The starting design is a 71-residue minibinder set against a DUF7716 domain-containing protein from Variovorax paradoxus. All structures and outcomes here are model predictions, and none has been checked in the lab.

Target sequence: MANEILRMQKISLKEAIEEIENFKGWLYLSPPPWSVESEGFFYSTDVDLLPVDEKKIRDEFEAQGWKSTVSKEDIEDIIENTKNQIEDPSIDQLFEAFNFFYENDAYIEW

Starting binder: PIDLANLSVDDFDLDDPAEEARFLRALFALLASGGSVEFIKRTYKEYRAARDDRERRRREARRNGELLRLQ

The binder sits on the target with two helices. L27 and F28 on helix 1 and I40, K41 and Y44 on helix 2 gather around a largely nonpolar target stretch, L50, P51 and V52. Helix 2 also offers K45, R48 and R51 to target D48 and E54. Farther along, its R59, R62 and R63 face an acidic patch made of target D74, D77 and D105, and a loop forms the binder's tail.

## Variant 1: I40V, R62E, L68M

What happens with I40V and R62E on helix 2, plus L68M in the tail?

Prediction: The modelled interaction gets much weaker, and no reliable pose emerges. In the starting design, R62 forms salt bridges with target D74 and D105 and rests against F101 and Y107, so a glutamate would plausibly be repelled. However, I40V also trims a side chain lying on target P51, and the effects cannot be separated. L68 has no regular partner to lose.

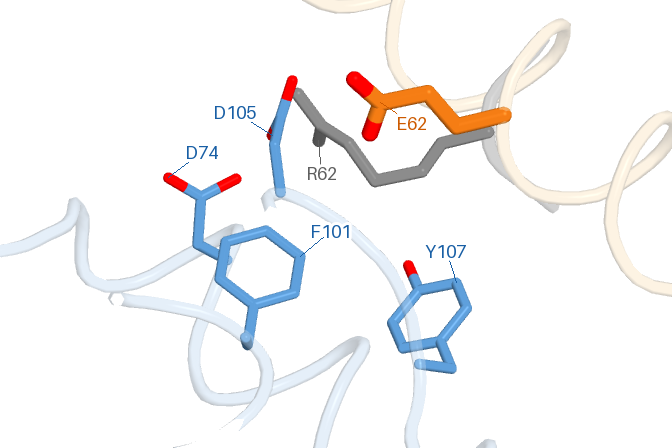
R62E, overlaid on the earlier pose near target D74, F101, D105 and Y107, with the old side chain gray, the new one orange and target residues blue. In every panel, a dashed line is a polar contact in that particular model; a bond that most other predictions lack is treated as absent in the text.

## Variant 2: V37I, Y44W, L67F

How do V37I and Y44W on helix 2 fare alongside L67F in the tail?

Prediction: Computed binding falls sharply, leaving no trustworthy pose. Y44 normally lies against target P51 and hydrogen-bonds to E54, while V37 and L67 only graze the target. Tryptophan may be too bulky for this spot, though all three side chains grow at once.

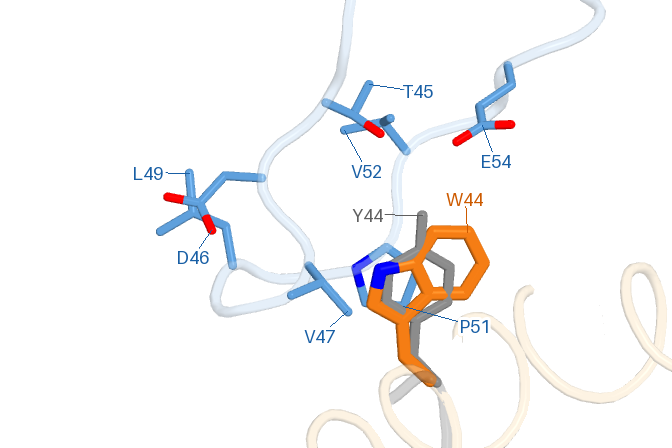
Y44W, overlaid on the earlier pose near target P51, V52 and E54.

## Variant 3: L31Q

What does L31Q do on helix 1?

Prediction: The variant is predicted to bind more tightly and becomes the incumbent. Leucine only brushes target L50 and P51, whereas glutamine lies against L50 and V52 and hydrogen-bonds to the V52 backbone. Its amide probably helps by satisfying a polar backbone group amid nonpolar side chains. Other contacts shift too: binder F28 moves from target D53 to K55, and K45 loses its salt bridge with target D48.

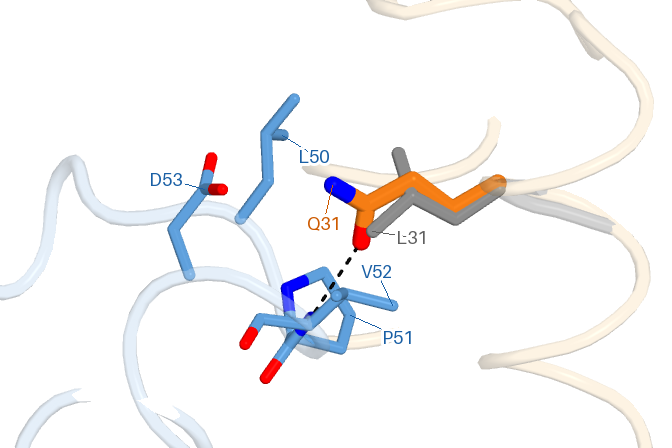
L31Q beside target L50, P51, V52 and D53, with the old binder overlaid on the new pose.

## Variant 4: Q31M, Y44N, R69K

What follows from Q31M on helix 1, Y44N on helix 2 and R69K in the tail?

Prediction: This variant scores far below the incumbent and cannot be placed with confidence. Methionine lacks the amide that reaches the target V52 backbone, and asparagine lacks the ring that covers target P51. Either loss could matter. R69K is a conservative change at a position that just skims target E109.

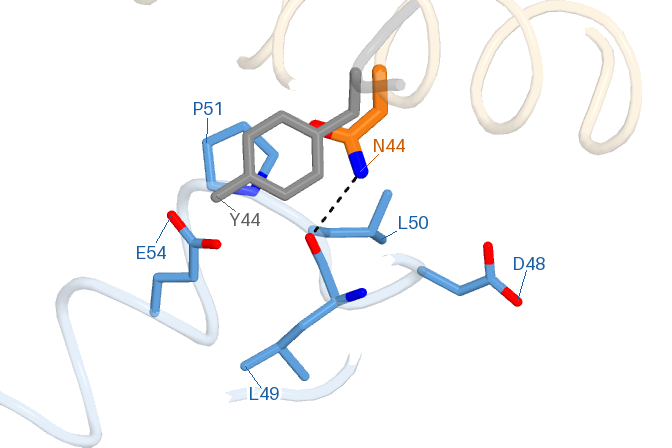
Y44N near target L50, P51 and E54.

## Variant 5: R62L

How does R62L fare by itself on helix 2?

Prediction: The change is predicted to be severely damaging, and the pose becomes uncertain. Leucine could in principle pack against target F101 and Y107, but it cannot pair with D74 or D105. This site seems to need arginine's charge, its reach, or both.

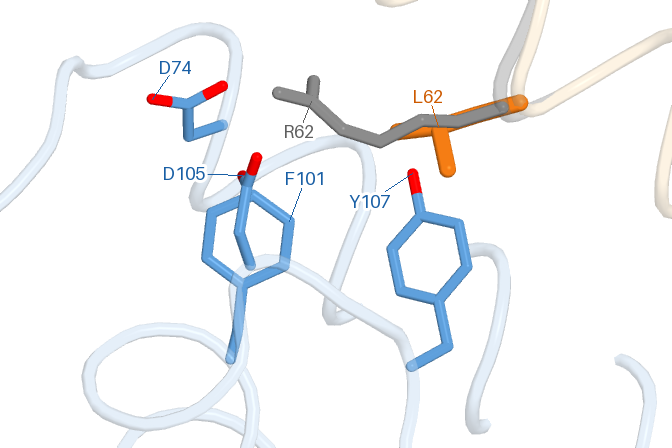
R62L, overlaid on the earlier pose near target D74, F101, D105 and Y107.

## Variant 6: F28Y

What comes of adding a hydroxyl on helix 1 with F28Y?

Prediction: Computed binding goes up, and Y28 joins Q31 in the incumbent. Tyrosine lies against target P51, V52 and K55, just as phenylalanine does, while binder R48 stops packing against target V47. The hydroxyl may suit the polar surroundings of K55, but no new hydrogen bond appears, so the contacts leave the gain unexplained.

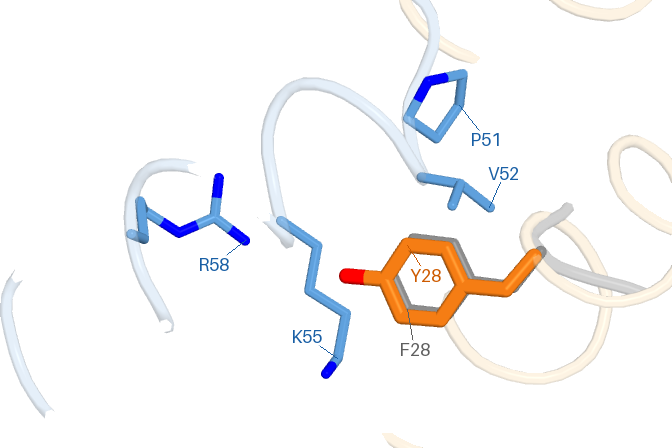
F28Y beside target P51, V52, K55 and R58.

## Variant 7: R59W, R63W, E66D

What if R59W and R63W on helix 2 accompany E66D in the tail?

Prediction: The variant is expected to bind far more weakly, with no dependable pose. In the incumbent, R59 pairs with target D77, R63 grazes E80, and E66 hydrogen-bonds to N81. Bulky, neutral rings probably suit this acidic surface poorly, although the shorter side chain at 66 could also contribute.

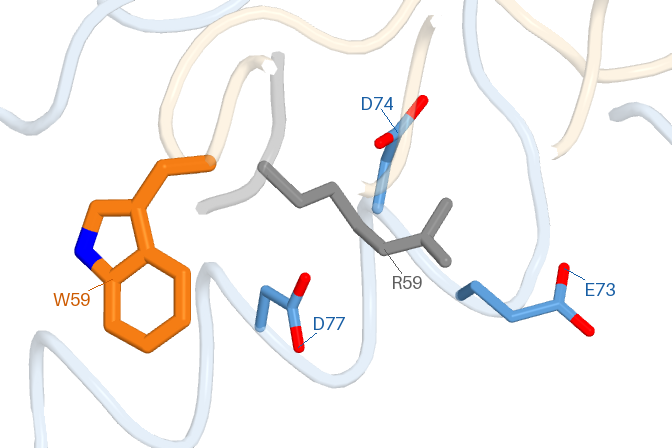
R59W, overlaid on the earlier pose near target E73, D74 and D77.

## Variant 8: R62W

What does an aromatic ring do on helix 2 in R62W?

Prediction: The modelled interaction weakens greatly. Tryptophan still meets target Y107 and picks up N81, but it loses F101 and the salt bridge with D105. Together with R62L, this suggests that nonpolar packing cannot replace a long, positive side chain here.

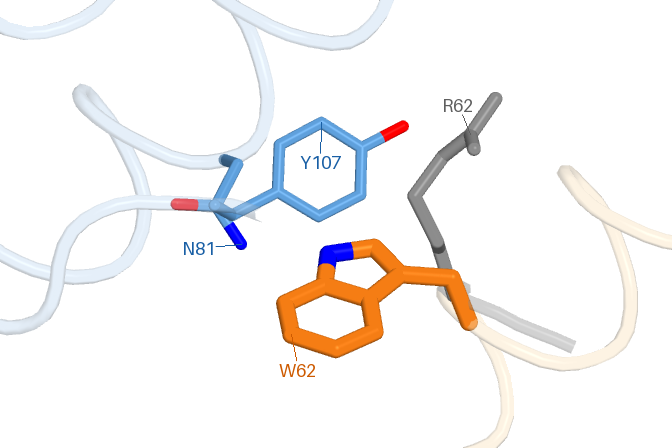
R62W beside target N81 and Y107, with the old binder overlaid on the new pose.

## Variant 9: V37R

How does V37R on helix 2 affect the design?

Prediction: It is predicted to be tolerated, and the incumbent stays. Arginine lies against target L50, which valine only brushes, and binder R63 gains a salt bridge with target D77. Position 37 appears to be an edge site with room for a long side chain.

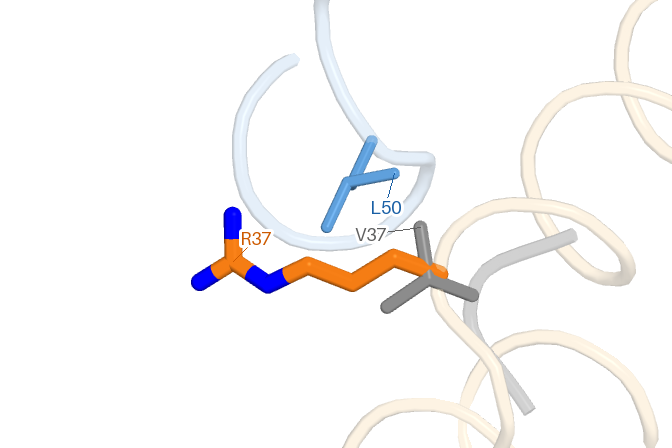
V37R next to target L50.

## Variant 10: Y44H

What happens when Y44H puts a smaller ring on helix 2?

Prediction: The variant scores about level with the incumbent and is not kept. Histidine holds the contact with target P51 but drops the hydrogen bond to E54, while binder R48 regains its packing on target V47. That hydrogen bond looks dispensable, at least with a ring still on the proline.

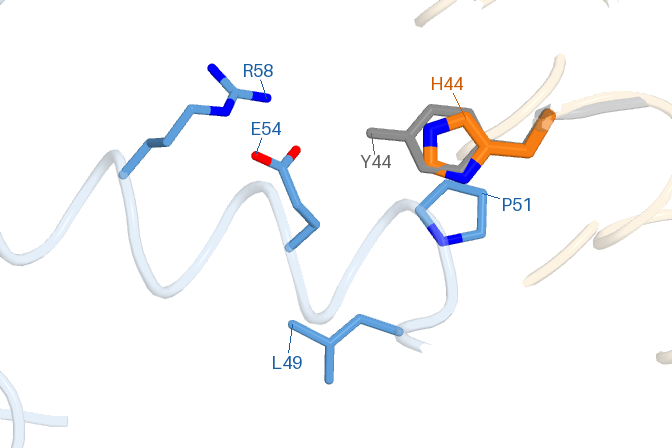
Y44H near target L49, P51, E54 and R58.

## Variant 11: Q31R

Where does Q31R on helix 1 leave the design?

Prediction: Computed binding drops steeply. Arginine packs against target P51 and hydrogen-bonds to its backbone, giving up glutamine's hold on L50 and V52. Binder Y28 slides off target P51 and K55, instead meeting D53 and the V52 backbone. The longer, charged side chain seems to upset the local fit, and the new hydrogen bonds do not compensate.

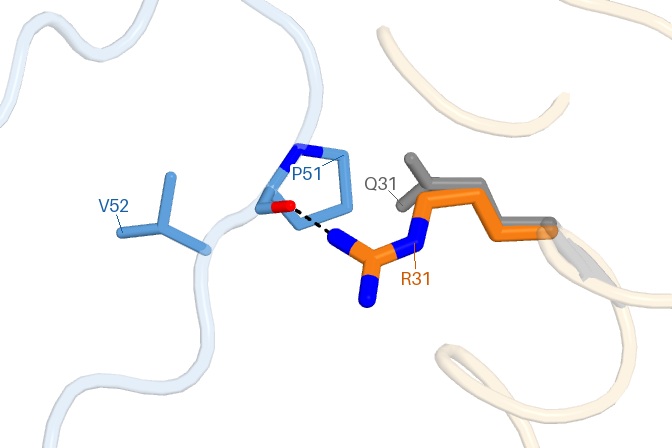
Q31R beside target P51 and V52, with the old binder overlaid on the new pose.

## Variant 12: E66I

What is the effect of E66I in the tail?

Prediction: The modelled interaction is essentially unchanged, so E66 remains. Isoleucine loses the hydrogen bond to target N81 and finds no lasting partner, while binder R63 pairs with target D77. The link to N81 is either minor or offset by that salt bridge.

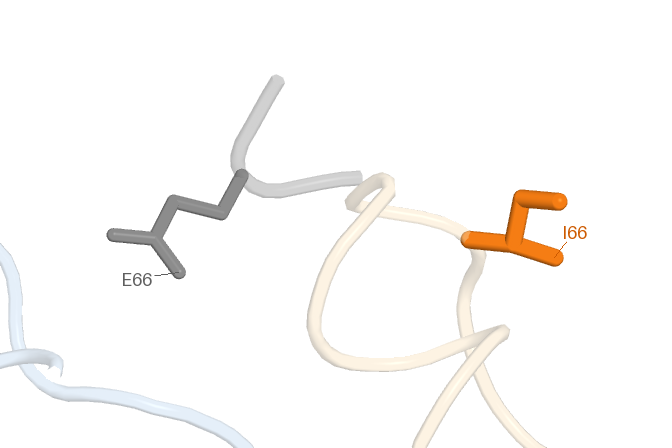
E66I, with the old binder overlaid on the new pose and no target residue near enough to show.

## Variant 13: R51I, R56E, L68V

How do R51I and R56E on helix 2 combine with L68V in the tail?

Prediction: The set is predicted to be advantageous, and all three changes enter the incumbent. Binder positions 51 and 56 have no consistent target contact just before or after the change, and V68 only grazes target D105. The salt bridge with target D77 passes from binder R59 to R63. These small shifts do not account for the gain, and no single change can claim it.

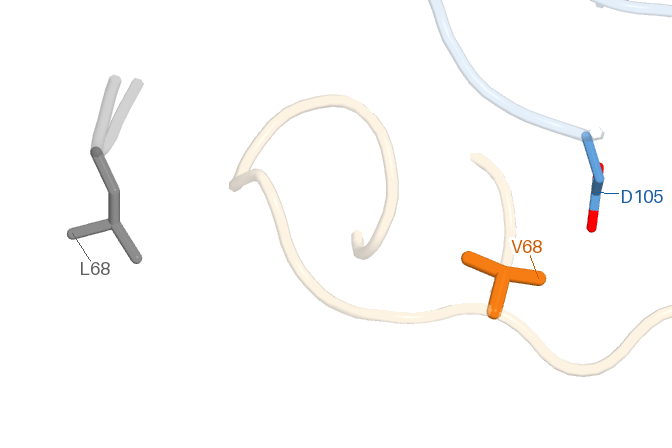
L68V near target D105, with the old binder overlaid on the new pose.

## Variant 14: K41G, R69L, L70T

What results from K41G on helix 2 with R69L and L70T in the tail?

Prediction: The variant is predicted to bind much more weakly. Glycine almost abandons the contact that lysine makes with target L50, and binder Q31 loses L50 too. In the tail, L69 drifts away from target D105, while T70 hydrogen-bonds to it in place of leucine's packing. Uncovering L50 with a residue that also destabilizes helices is a plausible cause, but the tail changes cannot be excluded.

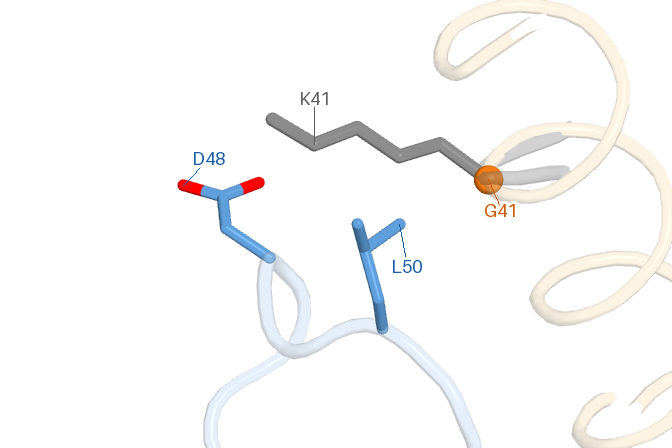
K41G near target D48 and L50.

## Variant 15: Y44F

What does removing a hydroxyl on helix 2 with Y44F do?

Prediction: Computed binding holds steady, and the incumbent keeps Y44. Phenylalanine cannot hydrogen-bond to target E54, but it lies against L50, P51 and E54. As with histidine, the ring seems to matter more than the hydroxyl.

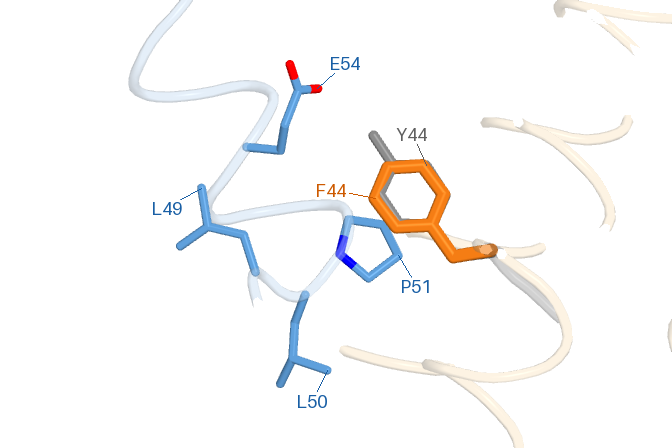
Y44F among target L49, L50, P51 and E54.

## Variant 16: L70R

How does L70R fare near the end of the tail?

Prediction: The change is predicted to be neutral and is not adopted. Leucine rests against target D105, whereas arginine settles on no partner. Opposite charges do not guarantee a salt bridge, perhaps especially on a mobile chain end.

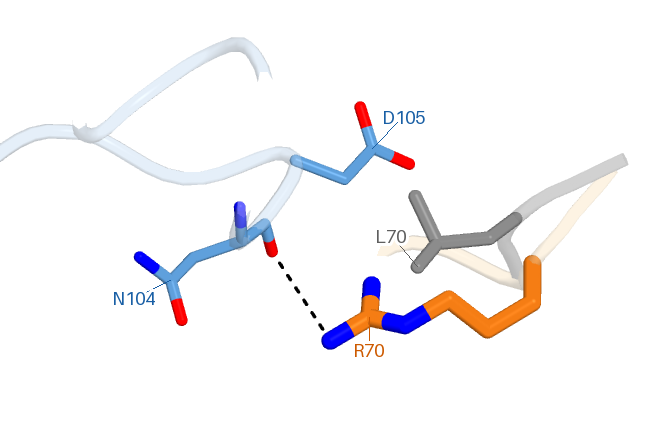
L70R near target N104 and D105.

## Variant 17: V37I

What does V37I do alone on helix 2?

Prediction: It scores on a par with the incumbent, which stands. Isoleucine makes fuller contact with target L50 than valine does, to no evident benefit. This points toward Y44W or L67F as the trouble in variant 2, though the background has since changed.

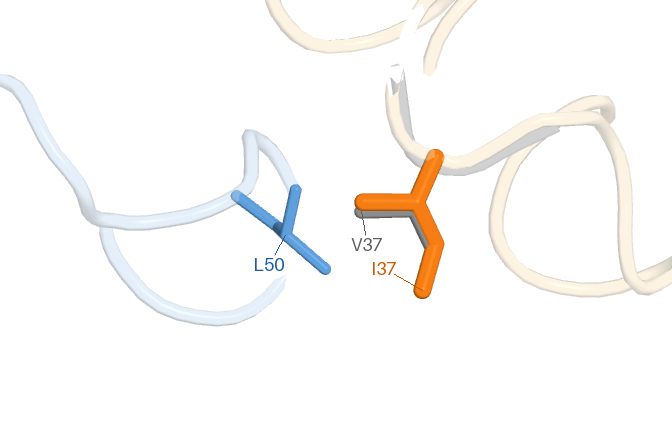
V37I next to target L50.

## What this target wants

The best design overall is variant 13, carrying F28Y, L31Q, R51I, R56E and L68V. It is predicted to bind far more tightly than the starting design, and its interface is modelled with confidence.

Final binder: PIDLANLSVDDFDLDDPAEEARFLRALYALQASGGSVEFIKRTYKEYRAAIDDREERRREARRNGELVRLQ

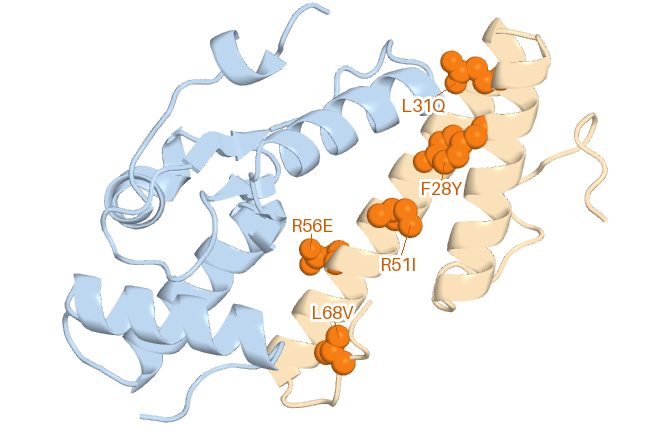
The final complex, with the target pale blue, the binder pale orange and side chains that differ from the start as orange spheres.

The predictions favor a close fit around target L50, P51 and V52, supplied by binder L27, Y28, Q31, I40, K41 and Y44. They prefer tyrosine to phenylalanine at 28. At 31 they favor glutamine, which reaches the target V52 backbone, over leucine and strongly over arginine. Position 44 accepts tyrosine, phenylalanine or histidine, suggesting that it needs a modest ring on the proline.

At the acidic patch, the clearest preference is for arginine at binder position 62, pairing with target D74 and D105 while lying against F101 and Y107. Binder R59 and R63 support it at target E73 and D77. Placement seems to count for more than overall charge, since the best design has fewer arginines than the start. Binder positions 37, 66 and 70 allow some freedom.

The predictions argue against leucine or tryptophan at 62 and arginine at 31. Glutamate at 62, methionine at 31, glycine at 41, tryptophan or asparagine at 44, and tryptophans at 59 and 63 also merit caution, although each appears only in company with other changes.